Engineer: The target is a TusE/DsrC/DsvC family sulfur relay protein: MPTTTIAGRDIEVNDEGFLTDPAQWDEALGTELATLIGVEMTERHWEVVRFLRRDHAARGETPTLRRVSSEGGFPTKELFDLFPKKPAKKMSYVAGLPKPKGCV

The starting binder is a nanobody, numbered sequentially along its chain: QGQLVESGGGLVQPGGSLRLSCADAGDTVDYIDEAWYRQAPGKERELVARIIPGDRLEYADFVKGRFTISRDNAKSTLYLQMNSLKPEDTAMYYCARLSMAPGTFLLTEYWGQGTRVTVSA

Backbone model:
């Protein structure tokens, strides 16, 4: 299992850099992951991330952008404002979850 | 491969100043995180200062305004200006840089071999 050091912690990641062990994640790590991709976290960002973590815990898979919008109550336009360009990838990364299926 | 080379260390009296430099021995690489770390004998390596995306600066609490991190983009050189040095600042100082592979979040770490700073009591 490849690892990388983030915020002084050795973290398991896959070949695209996504965390592979959800138990390694906490909000302090989430903050550092956001920093590395140029996202300054606000409370609204955390509301999205917490939805992703809850949904993944319940369903065993990372929610798609559409599901975050429809079930999470976060308009798609807002998700692009919070996580510009590639919101599905960026919010999953910050949440320490696998990339959603079908996401490029 | 992306070898970083630190320089500017040395012996200095308390209250003195040093300017550390970190040069990329190869060509310029797009870095997302550029930092100075230090390691004193018998201690763990600790962050001193970093430049993160958006040109935001972070400093460890022990810096207390004494050190300034900067970079010269034209020369691909990272600097650490250290003022008001104390014996507690005695350590090996390392520069570190991170890059992210295009289209992924995969990180590549680049580290120098370090430059020694000794602040005489």
């Amino acid at each position: 299992m490849p690892t990388t050091t983030i915020a002084g912690r050795d973290i398991e990641v896959n070949d695209e850099g996504f965390l592979t062990d959800p138990a390694q994640w906490d909000e302090a790590l989430g903050t550092e992951l956001a920093t590395l991709i140029g996202v300054e976290m606000t409370e609204r960002h955390w509301e999205v991330v917490r939805f992703l973590r809850r949904d993944h815990a319940a369903r065993g898979e990372t929610p798609t952008l559409r599901r975050v919008s429809s079930e999470g109550g976060f308009p798609t336009k807002e998700l692009f404002d919070l996580f510009p360009k590639k919101p599905a990838k960026k919010m999953s990364y910050v949440a320490g979850l696998p990339k959603p299926k079908g996401c490029v | 491969q992306g070898q970083l080379v630190e320089s500017g260390g040395g012996l200095v009296q308390p209250g003195g100043s040093l300017r550390l430099s970190c040069a990329d021995a190869g060509d310029t690489v797009d870095y997302i995180d550029e930092a100075w770390y230090r390691q004193a004998p018998g201690k763990e390596r600790e962050l001193v200062a970093r430049i993160i995306p958006g040109d935001r600066l972070e400093y460890a609490d022990f810096v207390k305004g004494r050190f300034t991190i900067s970079r010269d983009n034209a020369k691909s050189t990272l600097y650490l200006q250290m003022n008001s040095l104390k014996p507690e600042d005695t350590a090996m100082y390392y520069c570190a840089r991170l890059s992210m592979a295009p289209g992924t979040f995969l990180l590549t770490e680049y580290w120098g071999q370090g430059t020694r700073v000794t602040v005489s009591a």

Analyst: All structures and binding outcomes here are computed predictions, not laboratory measurements.

Engineer: In the binder's CDR3, Phe105 makes a backbone hydrogen bond with target Glu16 and nestles among Gly17, Phe18, Ile37, Lys89, Lys90 and Tyr93. Is binding enhanced by p.Phe105Leu?

Analyst: No, predicted binding is greatly diminished, so the starting design remains the baseline. The mutant has no reliable placement on the target. Leucine probably fills this pocket less well than phenylalanine's flat ring.

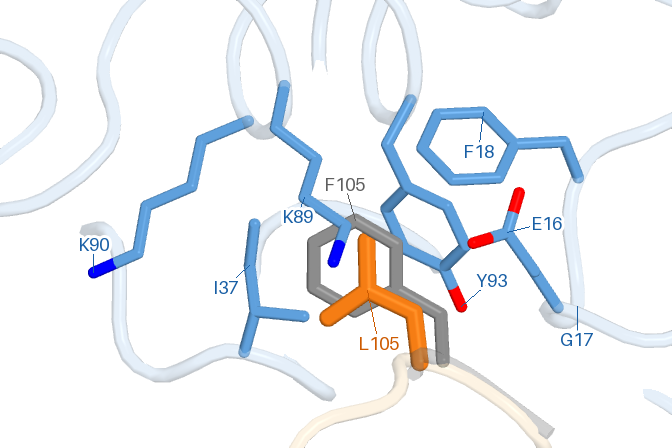
Binder mutation p.Phe105Leu, old side chain gray and new orange, with target Glu16, Gly17, Phe18, Ile37, Lys89, Lys90 and Tyr93 in blue. The close-ups each come from a single predicted structure, whose polar contacts are dashed; some don't hold up in repeat predictions, and the text doesn't count them.

Engineer: Its neighbor Thr104 rests against target Glu16. Does p.Thr104Asn do anything to binding at all?

Analyst: Yes, it sharply weakens predicted binding, and the binder's position becomes uncertain. Threonine's branched side chain may shape the loop beside Phe105 in a way asparagine cannot.

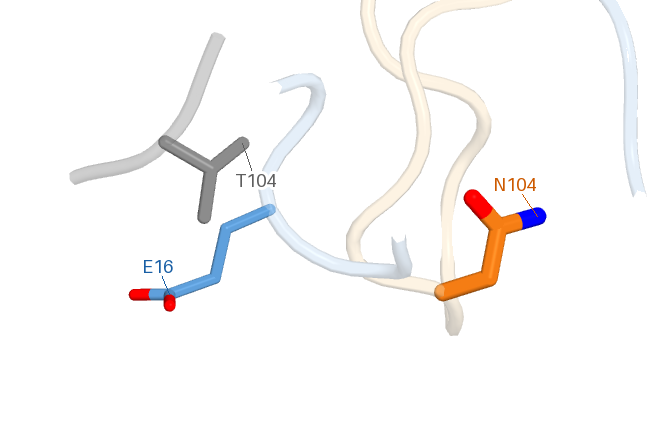
The p.Thr104Asn mutant overlaid on the baseline pose, with target Glu16.

Engineer: Met100, also in CDR3, touches target Ile37. Could p.Met100Arg give the binder a tighter hold?

Analyst: No, the modelled hold stays similar, and methionine is kept. Arginine hydrogen-bonds to the backbone of target Leu36, perhaps just offsetting the lost nonpolar contact.

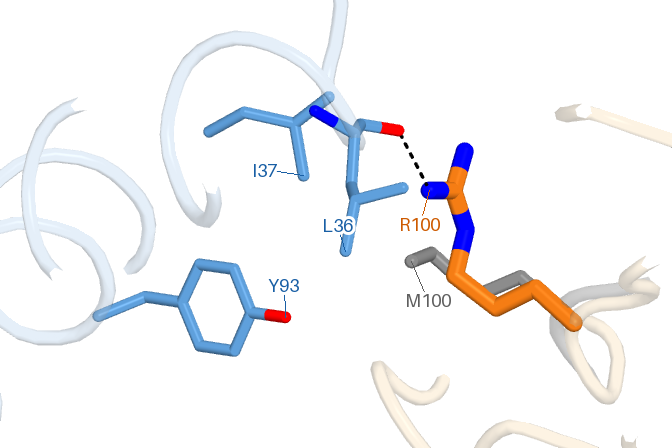
Binder p.Met100Arg with target Leu36, Ile37 and Tyr93.

Engineer: Ile32 in CDR1 lies against target Leu36. Assess whether p.Ile32Val damages binding.

Analyst: It does; predicted binding suffers. Valine still reaches Leu36, but being a carbon smaller, it probably covers that hydrophobic side chain less fully.

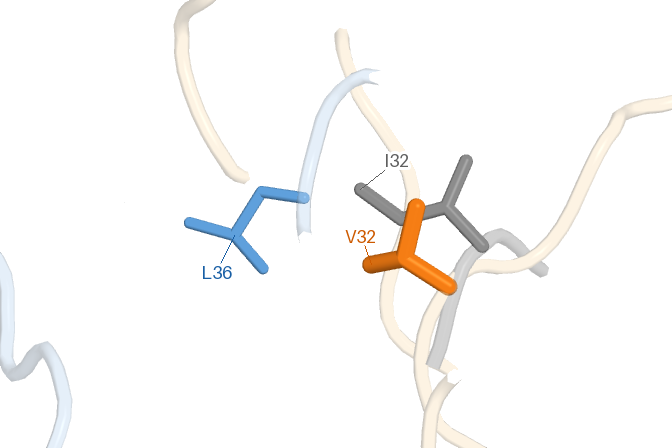
Binder p.Ile32Val with target Leu36.

Engineer: Leu98 in CDR3 only grazes target Leu36. Would p.Leu98Ile likely compromise the binder's hold?

Analyst: Unlikely; the hold is predicted to tighten, and this mutant becomes the baseline. Ile98 has no lasting contact with the target, but binder Arg56 gains a salt bridge to target Glu40. Binder Leu106 also trades its backbone hydrogen bond with target Glu16 for packing against Asp15 and Glu16. The benefit seems indirect, perhaps because the different branching resettles CDR3.

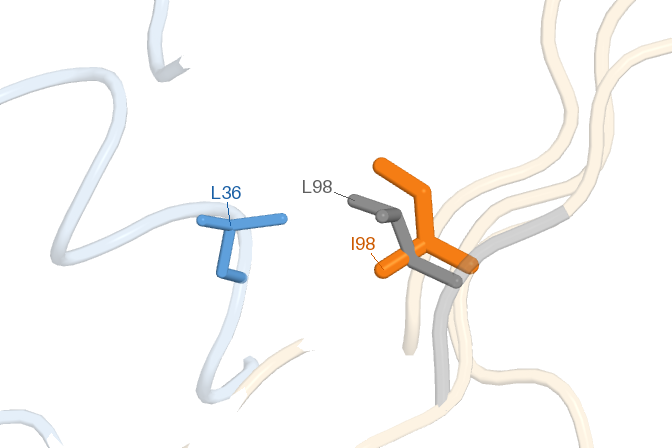
Binder p.Leu98Ile with target Leu36.

Engineer: In this baseline, binder Ile32 still meets target Leu36. Is binding enhanced by p.Ile32Tyr?

Analyst: No, computed binding is severely diminished, with no dependable bound arrangement. Tyrosine may be too bulky for this spot against the target's helix.

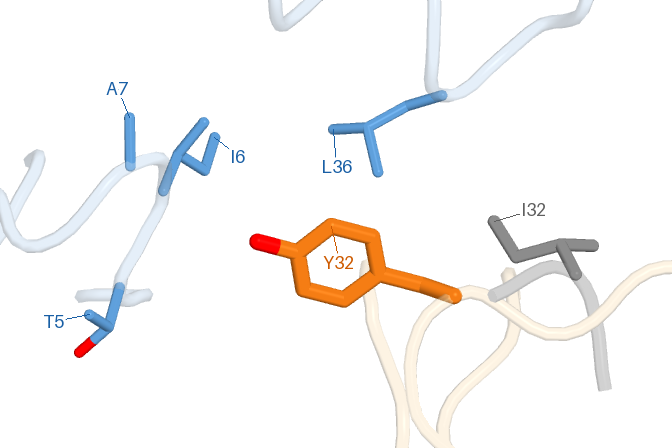
Binder p.Ile32Tyr with target Thr5, Ile6, Ala7 and Leu36.

Engineer: Binder Met100 now merely brushes target Leu36, Ile37 and Tyr93. Does p.Met100Arg do anything to binding in this setting?

Analyst: Yes, it weakens predicted binding. Arginine again hydrogen-bonds to the backbone of target Leu36, and binder Asp33 gains contact with that leucine. These contacts don't explain the decline, but a mutation that is neutral in one background can evidently be costly in another.

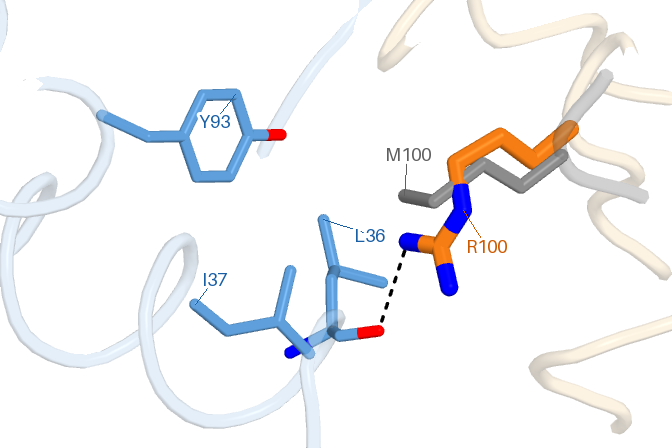
Binder p.Met100Arg with target Leu36, Ile37 and Tyr93.

Engineer: Pro53 in CDR2 sits against target Leu36 and Gly38. Could p.Pro53Thr give a tighter hold?

Analyst: No, a looser hold is expected. Threonine keeps the contact with Gly38 but loses Leu36. Proline's rigid, nonpolar ring probably fits better where the target's helix gives way to a loop.

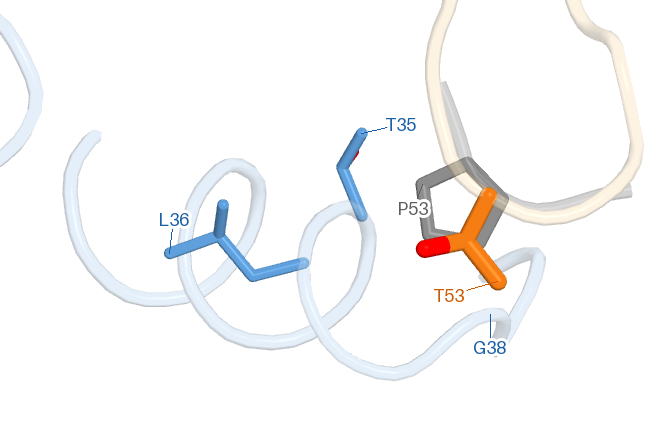
Binder p.Pro53Thr with target Thr35, Leu36 and Gly38.

Engineer: Binder Phe105 has its backbone bond to target Glu16 and touches Gly17, Phe18, Ile37, Lys89 and Tyr93. Assess whether p.Phe105Met damages binding.

Analyst: It does; modelled binding suffers badly. Methionine preserves the backbone bond and most of the packing but loses Ile37. A flexible hydrophobic chain apparently cannot replace the ring's broad surface.

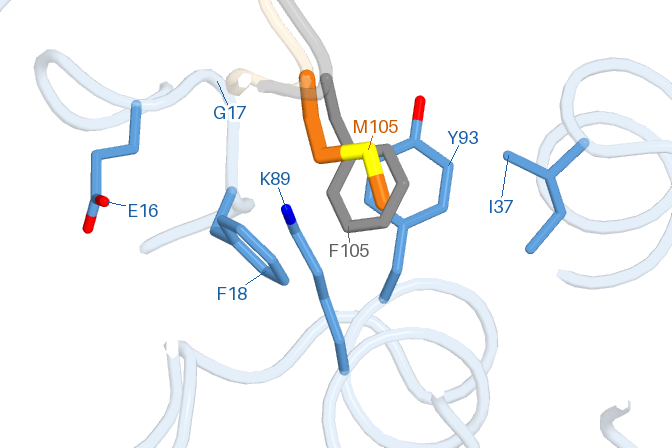
Binder p.Phe105Met with target Glu16, Gly17, Phe18, Ile37, Lys89 and Tyr93.

Engineer: Would p.Phe105Trp, replacing the same phenylalanine in that pocket, likely compromise the hold?

Analyst: Yes, it is predicted to compromise it greatly, and no trustworthy complex emerges. The larger ring system may not fit. Together with leucine and methionine, this suggests a pocket selective for both size and shape.

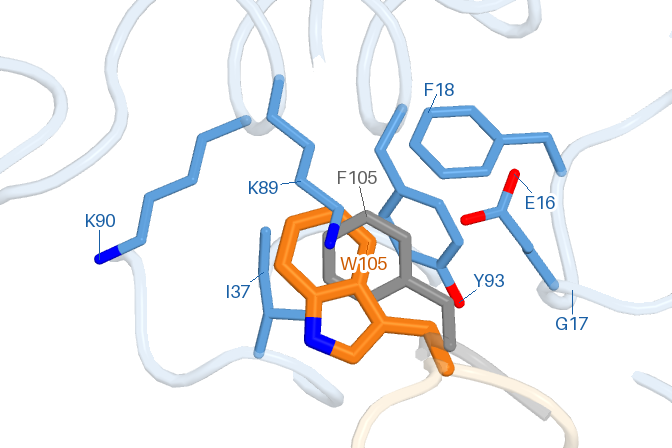
Binder p.Phe105Trp with target Glu16, Gly17, Phe18, Ile37, Lys89, Lys90 and Tyr93.

Engineer: Glu109 in CDR3 makes no consistent contact with the target. Is binding enhanced by p.Glu109His?

Analyst: Yes, predicted binding is enhanced, and the mutation joins p.Leu98Ile in the baseline. His109 lies against target Thr5 and hydrogen-bonds to its backbone. The ring probably helps by offering this strand both a packing surface and a hydrogen-bond donor.

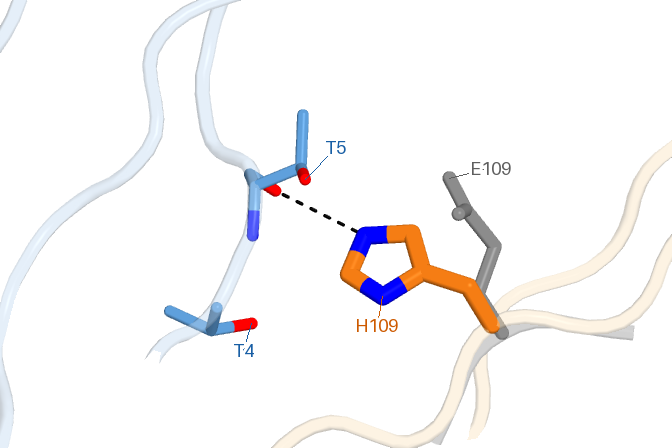
Binder p.Glu109His with target Thr4 and Thr5.

Engineer: Binder Thr104 still leans on target Glu16. Does p.Thr104Gly do anything to binding?

Analyst: Yes, it weakens computed binding drastically, leaving the pose unresolved. Glycine removes the side chain and probably loosens the loop, consistent with threonine supporting the local shape.

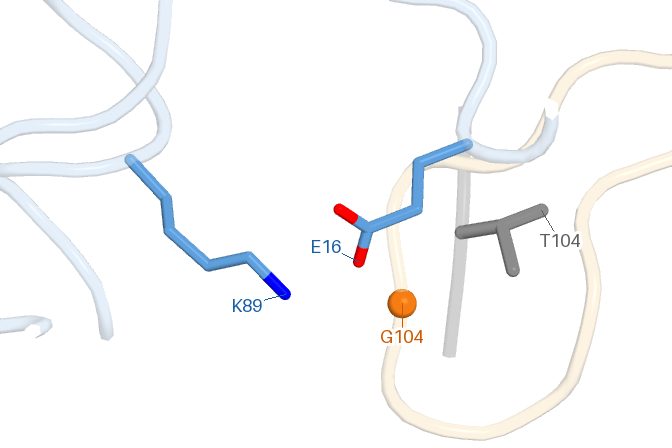
Binder p.Thr104Gly with target Glu16 and Lys89.

Engineer: With His109 in place, binder Ile32 remains against target Leu36. Could p.Ile32Tyr tighten the hold here?

Analyst: No, the predicted hold is far looser, again without a reliable placement. The change in CDR3 seems to do nothing to accommodate a large ring in CDR1.

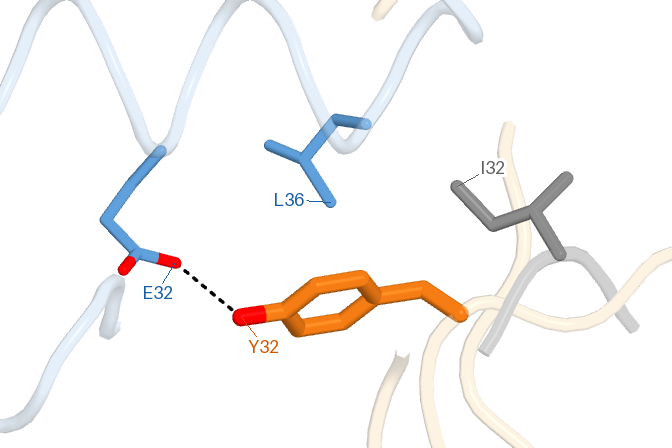
Binder p.Ile32Tyr with target Glu32 and Leu36.

Engineer: Binder Pro53 now rests on target Gly38 alone. Assess whether p.Pro53Asp damages binding.

Analyst: It does; predicted binding suffers heavily, and the mutant has no convincing bound position. Aspartate gives up proline's rigidity and puts a charge by a largely nonpolar patch, either of which could be costly.

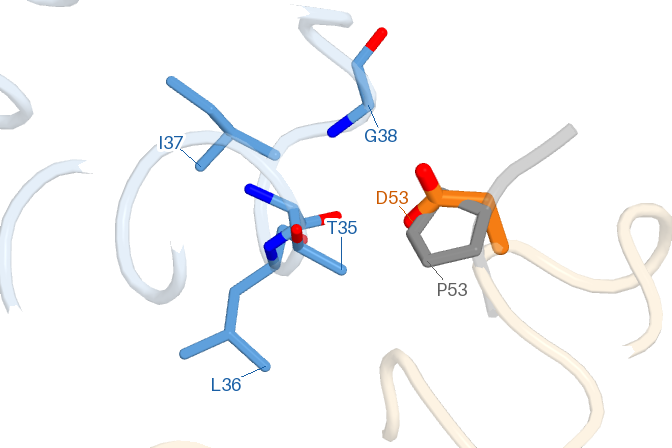
The p.Pro53Asp mutant overlaid on the baseline pose, with target Thr35, Leu36, Ile37 and Gly38.

Engineer: Binder His109 touches target Thr5 and hydrogen-bonds to its backbone. Would p.His109Asp likely compromise the hold?

Analyst: Yes, it is predicted to compromise it, so histidine stays. Aspartate scarcely reaches Thr5 and loses the hydrogen bond. Like the original glutamate, it lacks the ring and donor that seem to suit this strand.

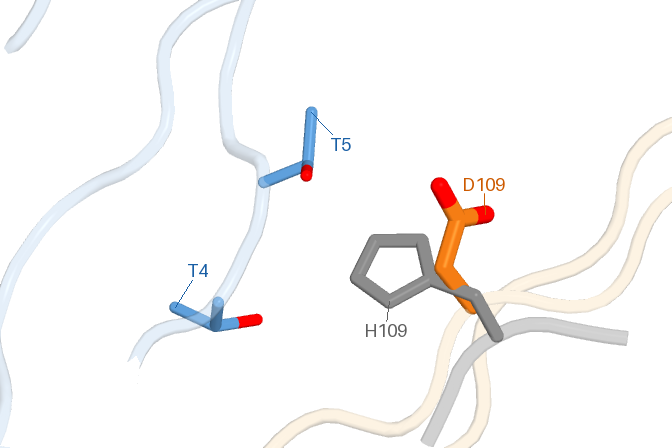
Binder p.His109Asp with target Thr4 and Thr5.

Engineer: Asp33 in CDR1 sits near target Glu32, which is also negative. Is binding enhanced by p.Asp33Leu?

Analyst: Yes, modelled binding is enhanced, and the baseline takes on this mutation too. Leu33 only skims target Glu32 and Leu36, while binder Pro53 regains contact with target Thr35 and Leu36. Removing the repulsion probably lets the binder settle against the helix.

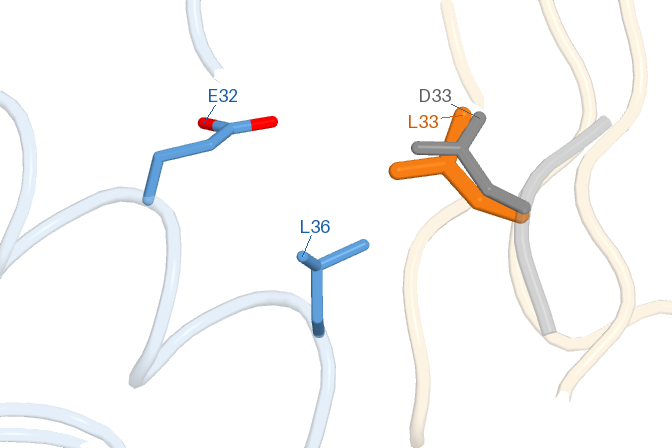
Binder p.Asp33Leu with target Glu32 and Leu36.

Engineer: Arg56 in CDR2 lies against target Glu40 and forms a salt bridge with it. Does p.Arg56Tyr do anything to binding at all?

Analyst: Not really, it's predicted to be neutral, and arginine stays. Tyrosine finds no stable contact, and binder Pro53 loses touch with target Gly38. The salt bridge apparently contributes little.

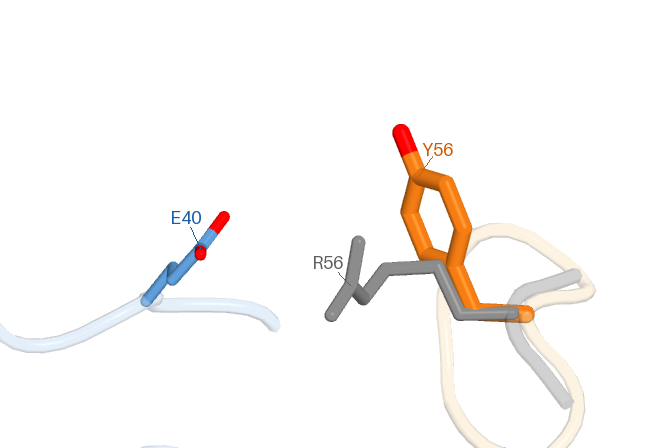
Binder p.Arg56Tyr with target Glu40.

Engineer: Which design is best overall?

Analyst: It is p.Asp33Leu/p.Leu98Ile/p.Glu109His, predicted to bind far better than the start, with a confidently modelled interface: QGQLVESGGGLVQPGGSLRLSCADAGDTVDYILEAWYRQAPGKERELVARIIPGDRLEYADFVKGRFTISRDNAKSTLYLQMNSLKPEDTAMYYCARISMAPGTFLLTHYWGQGTRVTVSA

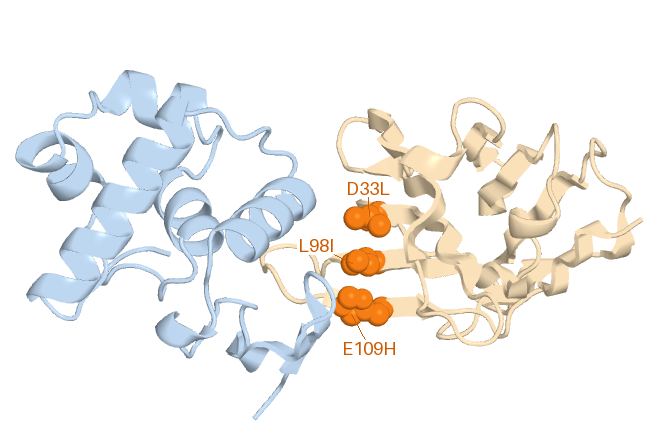
The final complex, target pale blue and binder pale orange, with the p.Asp33Leu/p.Leu98Ile/p.Glu109His side chains as orange spheres.

Engineer: What does this target want from a binder?

Analyst: The predictions favor a CDR3 anchored by Phe105, its ring among target Phe18, Ile37, Lys89 and Tyr93 and its backbone bonded to Glu16. In the same binder loop, they favor threonine at 104, isoleucine at 98 and histidine at 109, which in the final design hydrogen-bonds to target Thr4 and Thr5. Against the target helix bearing Glu32 and Leu36, they favor modestly sized nonpolar binder residues: Ile32, Leu33 and Pro53. Binder Arg50 pairs with target Glu32, though its importance is untested, while binder Arg56 appears replaceable.

They disfavor acidic residues at binder positions 33, 53 and 109, a smaller or much bulkier residue at 32, and arginine at 100 alongside Ile98. Every replacement tried for Thr104 or Phe105 carries a large predicted cost.